# Reading a nanobody interface on a pseudouridine synthase

The target is tRNA pseudouridine32 synthase / 23S rRNA pseudouridine746 synthase from Gammaproteobacteria, possibly one domain of it.

Target sequence: MPLDPDFIYDPPQSDLEILYEDTDLIAINKPAGLLSVMGRLPEHQDSAYWRILQKIPQAKVLHRLDMATSGILIFAKHREAEVAMSR

Starting nanobody binder: QVQLVESGGGLVQAGGSLRLSCAASGSTTIIDLMGWYRQAPGKQRDFLAVIGISGSTNYADSVKGRFTISRDNAKNTAYLQMNSLKVEDTAVYYCAAVDLRDQAYNYWGQGTQVTVSS

This is the structural model for those sequences.
């Protein structure tokens, strides 16, 4: 998604809905309008990954959804899970 | 390309049961996460249930105890057993799937109508 200087990032502020969680993975219902991962600019730090890191500091990105897309977004809860899933 | 096909919807009286199926087709490995959502007229699409590859599950509070998700990994198929159906369960039911090995795309079925009459 292009980062227009006039674009205002205003993601949903509601708590992330946790769809599934075990010792290795956490899946959330990402709302439309929320970035999957932090962007480069400070005003783009609020993202699904950023919010997950506040609860699970060792979480790792497995995949991304476009900002406008809602859907199932899955994070690994630790490095060993990330390695296992990348195979 | 994974394609999801729901089946098993229909008309049922309140208190009745239905079993929905979601078959994943297309060349790929076992789907990592499969789940069910529903959307009633004029409402947002709501999460219902999800099942991981190992059989671990999670349910929305609104259906816990009445709905059971299961899967057959050999067939890449998920099932939703719906018991004690209520008129408010009337909705289009959607299957969702995530395959982390296929660039982790979210796949959605076309939906199947469930109508619960009083």
């Amino acid at each position: 998604m292009p980062l227009d200087p006039d674009f205002i990032y205003d993601p949903p502020q509601s708590d992330l809905e946790i769809l599934y969680e075990d010792t290795d993975l956490i899946a959330i219902n990402k709302p439309a309008g929320l970035l999957s991962v932090m962007g480069r600019l400070p005003e783009h730090q609020d993202s699904a990954y950023w919010r997950i890191l506040q609860k699970i500091p060792q979480a790792k990105v497995l995949h991304r959804l476009d900002m406008a897309t809602s859907g199932i977004l899955i994070f690994a809860k630790h490095r060993e899970a990330e390695v296992a899933m990348s195979r | 390309q994974v394609q999801l096909v729901e089946s098993g919807g229909g008309l049922v009286q309140a208190g009745g049961s239905l079993r929905l199926s979601c078959a994943a087709s297309g060349s790929t490995t076992i789907i990592d996460l499969m789940g069910w959502y529903r959307q009633a007229p004029g409402k947002q699409r709501d999460f219902l249930a999800v099942i991981g590859i190992s059989g671990s599950t999670n349910y929305a509070d609104s259906v816990k105890g009445r709905f059971t998700i299961s899967r057959d990994n050999a067939k890449n198929t998920a099932y939703l057993q719906m018991n004690s159906l209520k008129v408010e369960d009337t909705a289009v039911y959607y299957c969702a799937a995530v395959d982390l090995r296929d660039q982790a795309y979210n796949y959605w079925g076309q939906g199947t109508q469930v109508t619960v009459s009083s």

Every structure and every effect on binding described here was computed, by scoring the interfaces that a structure prediction model produced; nothing was measured in the laboratory.

## Where CDR2 meets CDR3: positions 50 and 106

The first design carried V50M/N106F, two changes made together in the starting binder, which served as the first reference. Applied to the binder, the pair was predicted to make binding go down. Residues here are numbered straight along each chain. In the reference, the binder's V50, in CDR2, packed on the target's L19. Its N106, in CDR3, packed on the target's G71 and I72, and its side chain hydrogen-bonded to the backbone of I72. The model could not place the variant with confidence, so there were no new contacts to compare. Phenylalanine is much bulkier than asparagine and may have been hard to fit at 106, but the two changes were not separated. The reference stayed as it was.

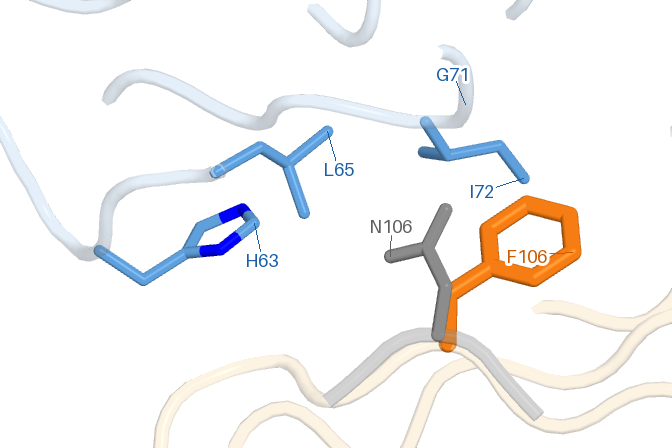
Close-up of N106F, with the old side chain in gray, the new one in orange and the target's H63, L65, G71 and I72 in blue. In every panel, a dashed line is a polar contact in that particular model; some don't hold up in repeat predictions, and the text doesn't count them.

The next design changed only CDR3, with N106K. Introduced into the reference, it produced a predicted loss in binding to the target. The asparagine being replaced was the one that packed on G71 and I72 and bonded to the I72 backbone. The lysine variant had no reliably predicted placement, so its own contacts are unknown. A plausible reason for the loss is that lysine is longer than asparagine and carries a charge, next to a target surface that includes the apolar I72. The starting binder remained the reference.

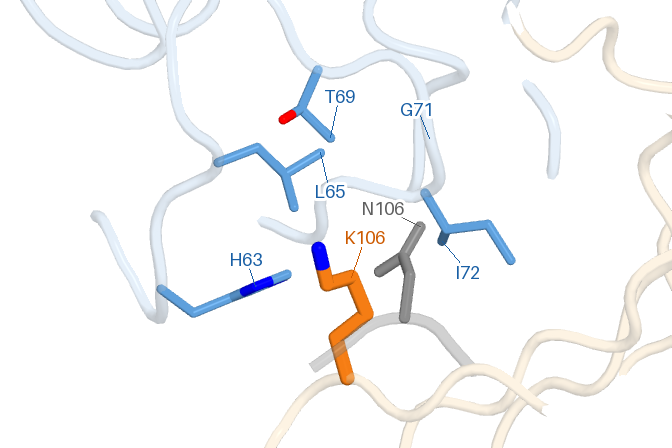
Close-up of N106K beside the target's H63, L65, T69, G71 and I72.

## CDR1: position 33

L33R was a single change in CDR1. Carrying it, the complex with the target was predicted to be less stable than the reference. The original L33 packed on two target residues, Y20 and I74. No trustworthy pose was obtained for the arginine variant, so the loss cannot be traced contact by contact. The likely problem is that a charged side chain replaced an apolar one against a largely apolar patch. The change was not kept.

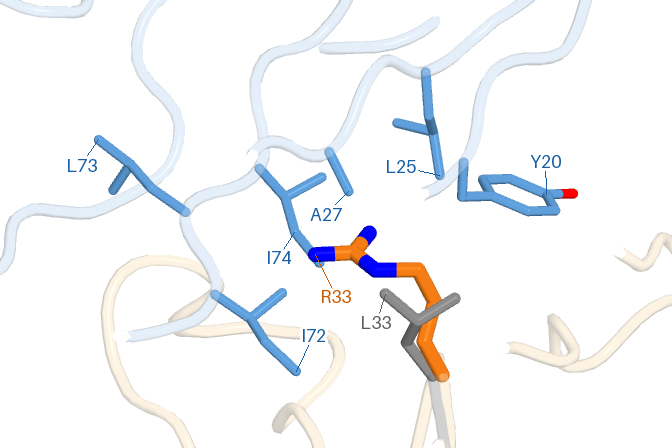
Close-up of L33R, laid onto the earlier design's pose, with the target's Y20, L25, A27, I72, L73 and I74.

L33Q tested a polar but uncharged side chain at the same position. With this change applied to the reference, binding was predicted to go down. Glutamine took the place of the leucine that packed on Y20 and I74, and again the model gave no dependable view of what it touched instead. Since glutamine has no charge, polarity alone may be enough to weaken this spot. The reference did not change.

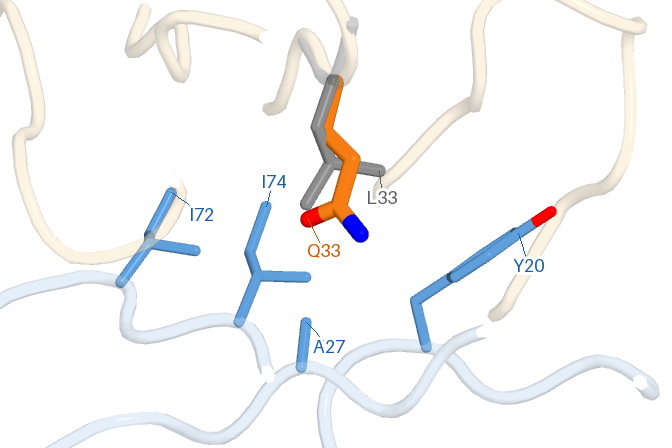
Close-up of L33Q, laid onto the earlier design's pose, with the target's Y20, A27, I72 and I74.

L33D put a short, negatively charged side chain there. Introduced into the reference, it produced a predicted loss in binding to the target. The leucine's packing on Y20 and I74 was once more what stood to be lost, and the aspartate's position was too uncertain to interpret. Aspartate offers little apolar surface and brings a charge, which probably suits neither neighbor. The starting binder was still the reference.

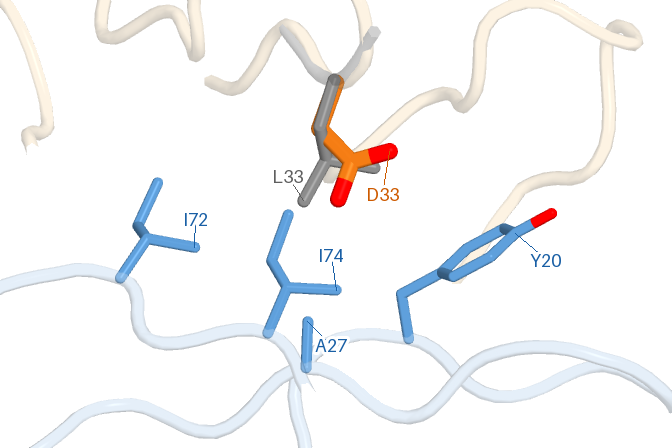
Close-up of L33D, laid onto the earlier design's pose, with the target's Y20, A27, I72 and I74.

## CDR2: positions 56 and 58

S56W replaced a small polar residue in CDR2 with a large aromatic one. Carrying it, the complex with the target was predicted to be more stable than the reference. S56 had packed only on the target's Y20; W56 packed on both L19 and Y20. Elsewhere, the binder's Y37 gained packing on G71 and F47 gained packing on N29, while L33 lost its contact with Y20 and N106 its contact with G71. The broad aromatic side chain probably helped by covering more of the apolar surface at L19 and Y20. This design became the new reference.

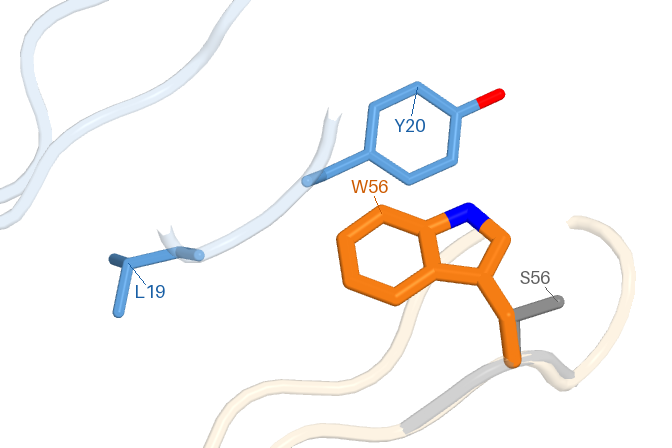
Close-up of S56W, with the old binder laid onto the new pose, beside the target's L19 and Y20.

N58I was made two positions along, in the binder that now carried W56. With this change applied, binding was predicted to go down by a large margin. In the reference, the side chain of N58 hydrogen-bonded to the target's backbone at I18 and L19, and also packed on L19. The isoleucine variant could not be placed confidently. Even so, an isoleucine side chain cannot form hydrogen bonds, so losing those links to the backbone is a reasonable explanation. The W56 design stayed as the reference.

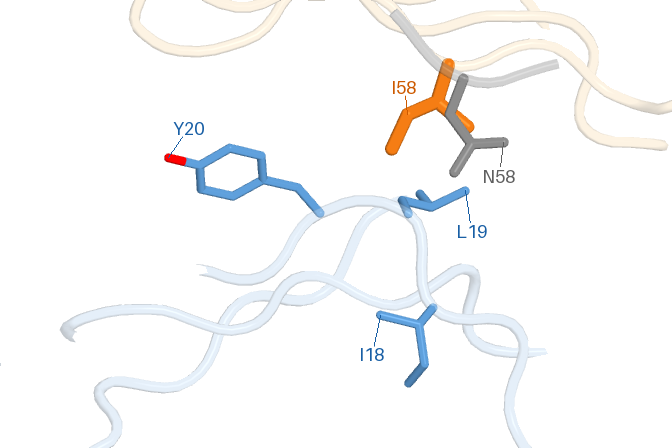
Close-up of N58I beside the target's I18, L19 and Y20.

## The binding loops: positions 52, 104, 32 and 106

G52N/A104H joined a change in CDR2 to one in CDR3. Introduced into the reference, the pair produced a large predicted loss in binding to the target. G52 had no steady contact with the target. A104 packed on the target's H63 and made a hydrogen bond to it through its own backbone. Neither new side chain had a reliable predicted position. Both replacements are bulkier than the residues they displaced, which may have disturbed the loops, but nothing here shows which change did the harm. The reference was unchanged.

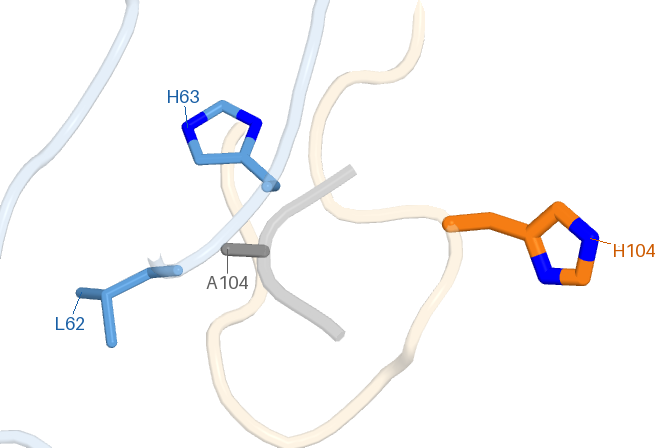
Close-up of A104H, laid onto the earlier design's pose, beside the target's L62 and H63.

D32Y/N106A paired a change in CDR1 with one in CDR3. Carrying both, the complex with the target was predicted to be more stable than the reference. D32 had made no steady contact, whereas Y32 packed on the target's L25. At 106, the asparagine's packing on L65 and I72 and its bond to the I72 backbone gave way to alanine's slight touches on H63 and L65. Around them, Y37 gained a side-chain hydrogen bond to the I72 backbone, V50 packed on I72 and A104 packed on L62, though A104's backbone bond to H63 was lost. The new contacts may have outweighed the lost ones, but this design alone could not divide the gain between the two changes. It became the new reference.

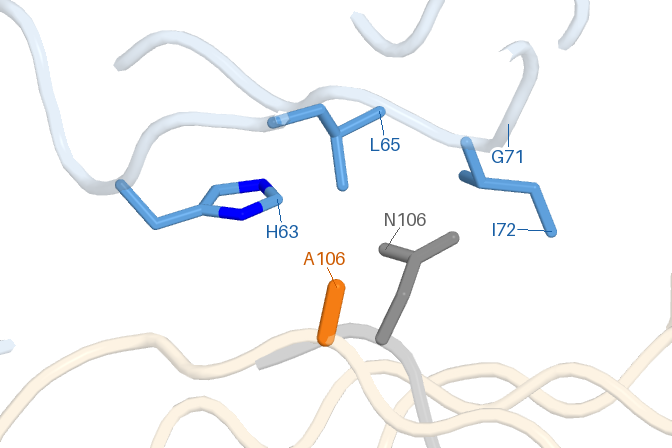
Close-up of N106A beside the target's H63, L65, G71 and I72.

A106N restored asparagine at 106 while leaving Y32 in place. With this change applied to the reference, binding was predicted to go down. N106 recovered its packing on I72 and its side-chain bond to the I72 backbone. Y32 also packed on Y20 and bonded to D22, and L33 packed on Y20. Against that, L33 lost I74, V50 lost I72 and N58 lost its bond to the L19 backbone. The extra bond at 106 apparently did not make up for the rest. With Y32 present, then, alanine was the better residue at 106, although the effect of D32Y by itself remained untested. The Y32/A106 design stayed as the reference.

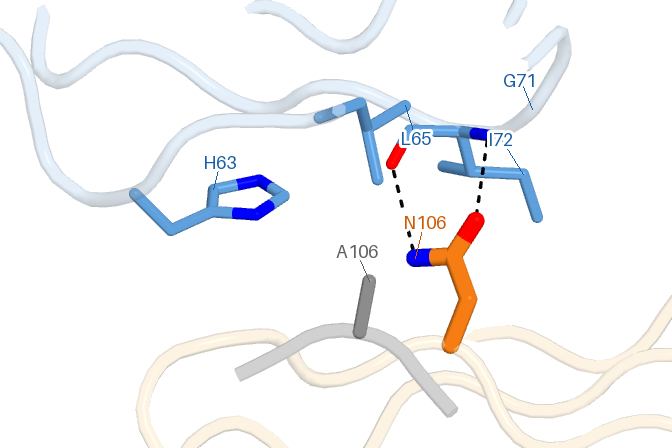
Close-up of A106N in the Y32 design, beside the target's H63, L65, G71 and I72.

## CDR2 and the tip of CDR3: positions 56, 101 and 105

W56S/R101D returned position 56 to serine and reversed the charge at 101 in CDR3. Introduced into the reference, the pair produced a large predicted loss in binding to the target. Both W56 and S56 packed on Y20, so the list of contacts at 56 did not change. R101 had only brushed M85, and D101 touched nothing steadily. Y32 gained a bond to D22 and L33 gained packing on Y20, but V50 lost I72. The smaller serine probably covered less of Y20, yet the share belonging to R101D could not be told. The reference was kept.

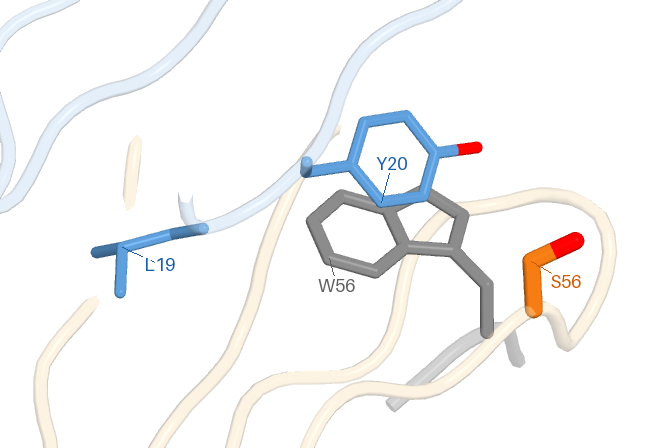
Close-up of W56S, from the design that also carried R101D, beside the target's L19 and Y20.

Y105R exchanged an aromatic residue in CDR3 for a positively charged one. Carrying it, the complex with the target was predicted to be more stable than the reference. The contacts do not explain why: Y105 only grazed the target's H63, and R105 did the same. This design became the new reference.

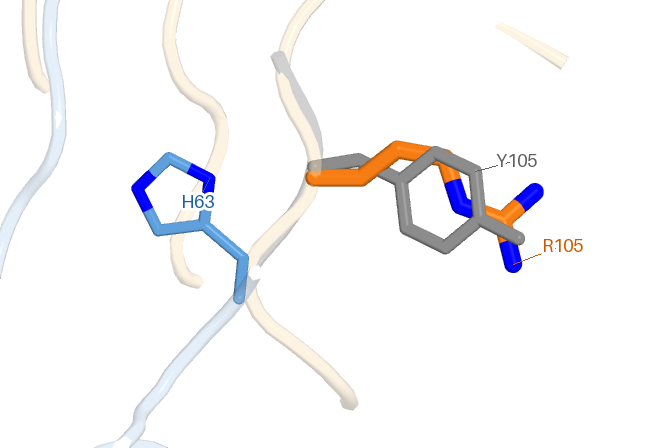
Close-up of Y105R beside the target's H63.

## Back to the core: positions 50, 106 and 56

V50T was a single change in CDR2. With it applied to the reference, binding was predicted to go down by a large margin. V50 packed on the target's L19 and I72; the threonine variant had no well-defined predicted pose. Threonine is close to valine in size but more polar, so the loss probably reflects a need for apolar surface between those two residues. The reference stayed the same.

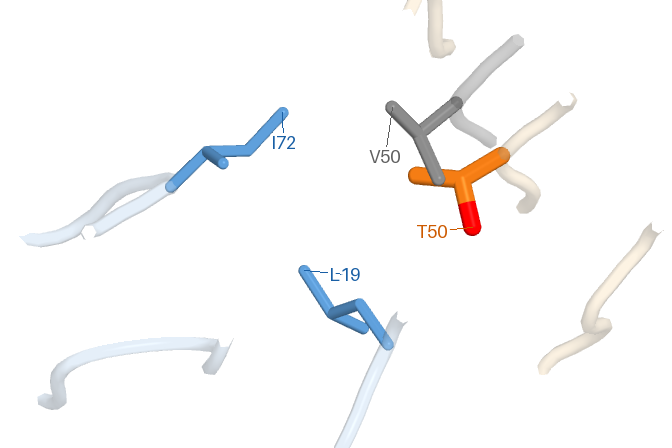
Close-up of V50T beside the target's L19 and I72.

A106N was then repeated in the binder that now carried R105. Introduced into the reference, it produced a large predicted loss in binding to the target. As before, N106 packed on I72 and bonded to its backbone. This time L33 lost its packing on I74, and Y37 lost both its packing on G71 and its side-chain bond to the G71 backbone. The local gain again seemed to cost more than it returned. Alanine stayed at 106.

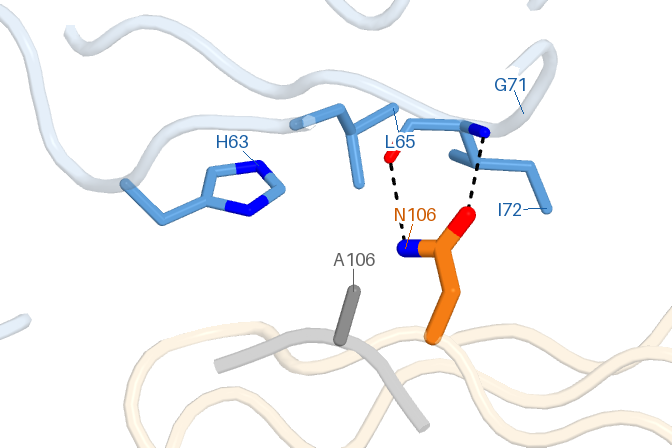
Close-up of A106N in the R105 design, beside the target's H63, L65, G71 and I72.

W56S was made alone in the same reference. Carrying it, the complex with the target was predicted to be far less stable than the reference. S56 still packed on Y20, Y32 gained packing on Y20 and a bond to D22, and L33 also packed on Y20. In exchange, Y37 lost its bond to the G71 backbone, V50 lost I72 and V98 lost H63. Losing the large aromatic surface is the likeliest cause, and here no second change clouded the result. The reference was unchanged.

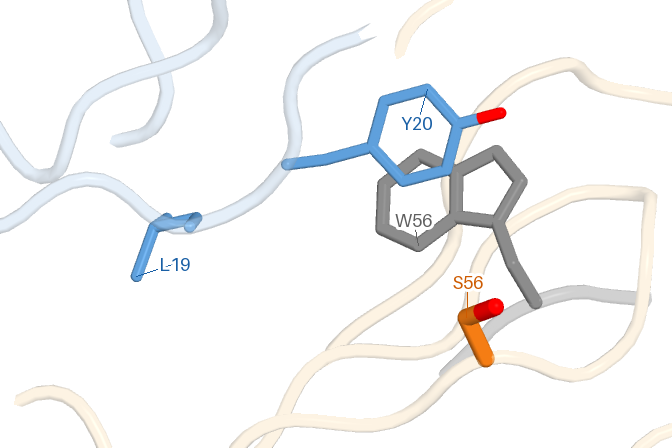
Close-up of W56S as a single change, beside the target's L19 and Y20.

W56D placed a small, charged side chain at that position. With this change applied to the reference, binding was predicted to go down. D56 packed on Y20, and Y32 and L33 made the same new contacts as with serine. Y37, however, lost its bonds to the backbone of G71 and I72, and R45 lost a backbone hydrogen bond to S70. Like serine, aspartate lacks tryptophan's broad aromatic surface. The reference was kept.

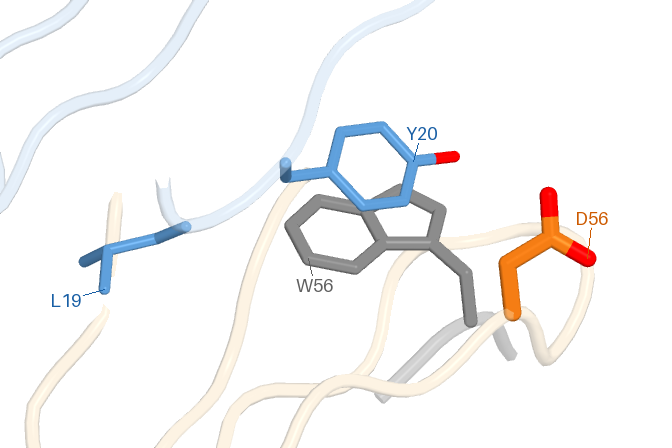
Close-up of W56D beside the target's L19 and Y20.

## The assembled interface

The best design overall was therefore the one carrying D32Y/S56W/Y105R/N106A. It was predicted to bind far better than the starting binder, with moderate confidence in its modelled interface.

Final binder: QVQLVESGGGLVQAGGSLRLSCAASGSTTIIYLMGWYRQAPGKQRDFLAVIGISGWTNYADSVKGRFTISRDNAKNTAYLQMNSLKVEDTAVYYCAAVDLRDQARAYWGQGTQVTVSS

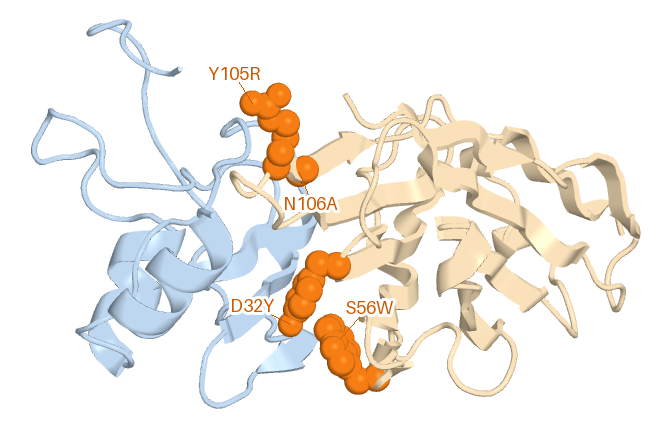
The whole final complex, with the target in pale blue, the binder in pale orange and the side chains that differ from the start as orange spheres.

## What this target wants from a binder

The predictions favor an apolar center. Position 33 should keep leucine, since arginine, glutamine and aspartate all lowered predicted binding in the starting design. Position 50 should keep valine: threonine was much worse, while methionine was tried only alongside N106F and so remains unsettled. Position 56 favors a large aromatic side chain over L19 and Y20, as tryptophan outscored both serine and aspartate.

Polar groups belong where they can meet the target's backbone. N58 is the clearest case, and an apolar replacement there is best avoided. Y37 in the framework was never varied, but its modelled bonds to N29 and to the backbone of G71 and I72 make it worth keeping.

Position 106 favors a small residue. Alanine beat asparagine in two backgrounds, even though asparagine made an extra hydrogen bond, so one more bond is not always a gain. Lysine also did poorly there, as did phenylalanine in its paired design.

Other lessons are less certain. Y32 gives CDR1 a contact with L25, but its own contribution was never isolated. Arginine at 105 is favored for reasons the contacts do not show. Bulk at 52 and 104 together is best avoided, without knowing which position objects.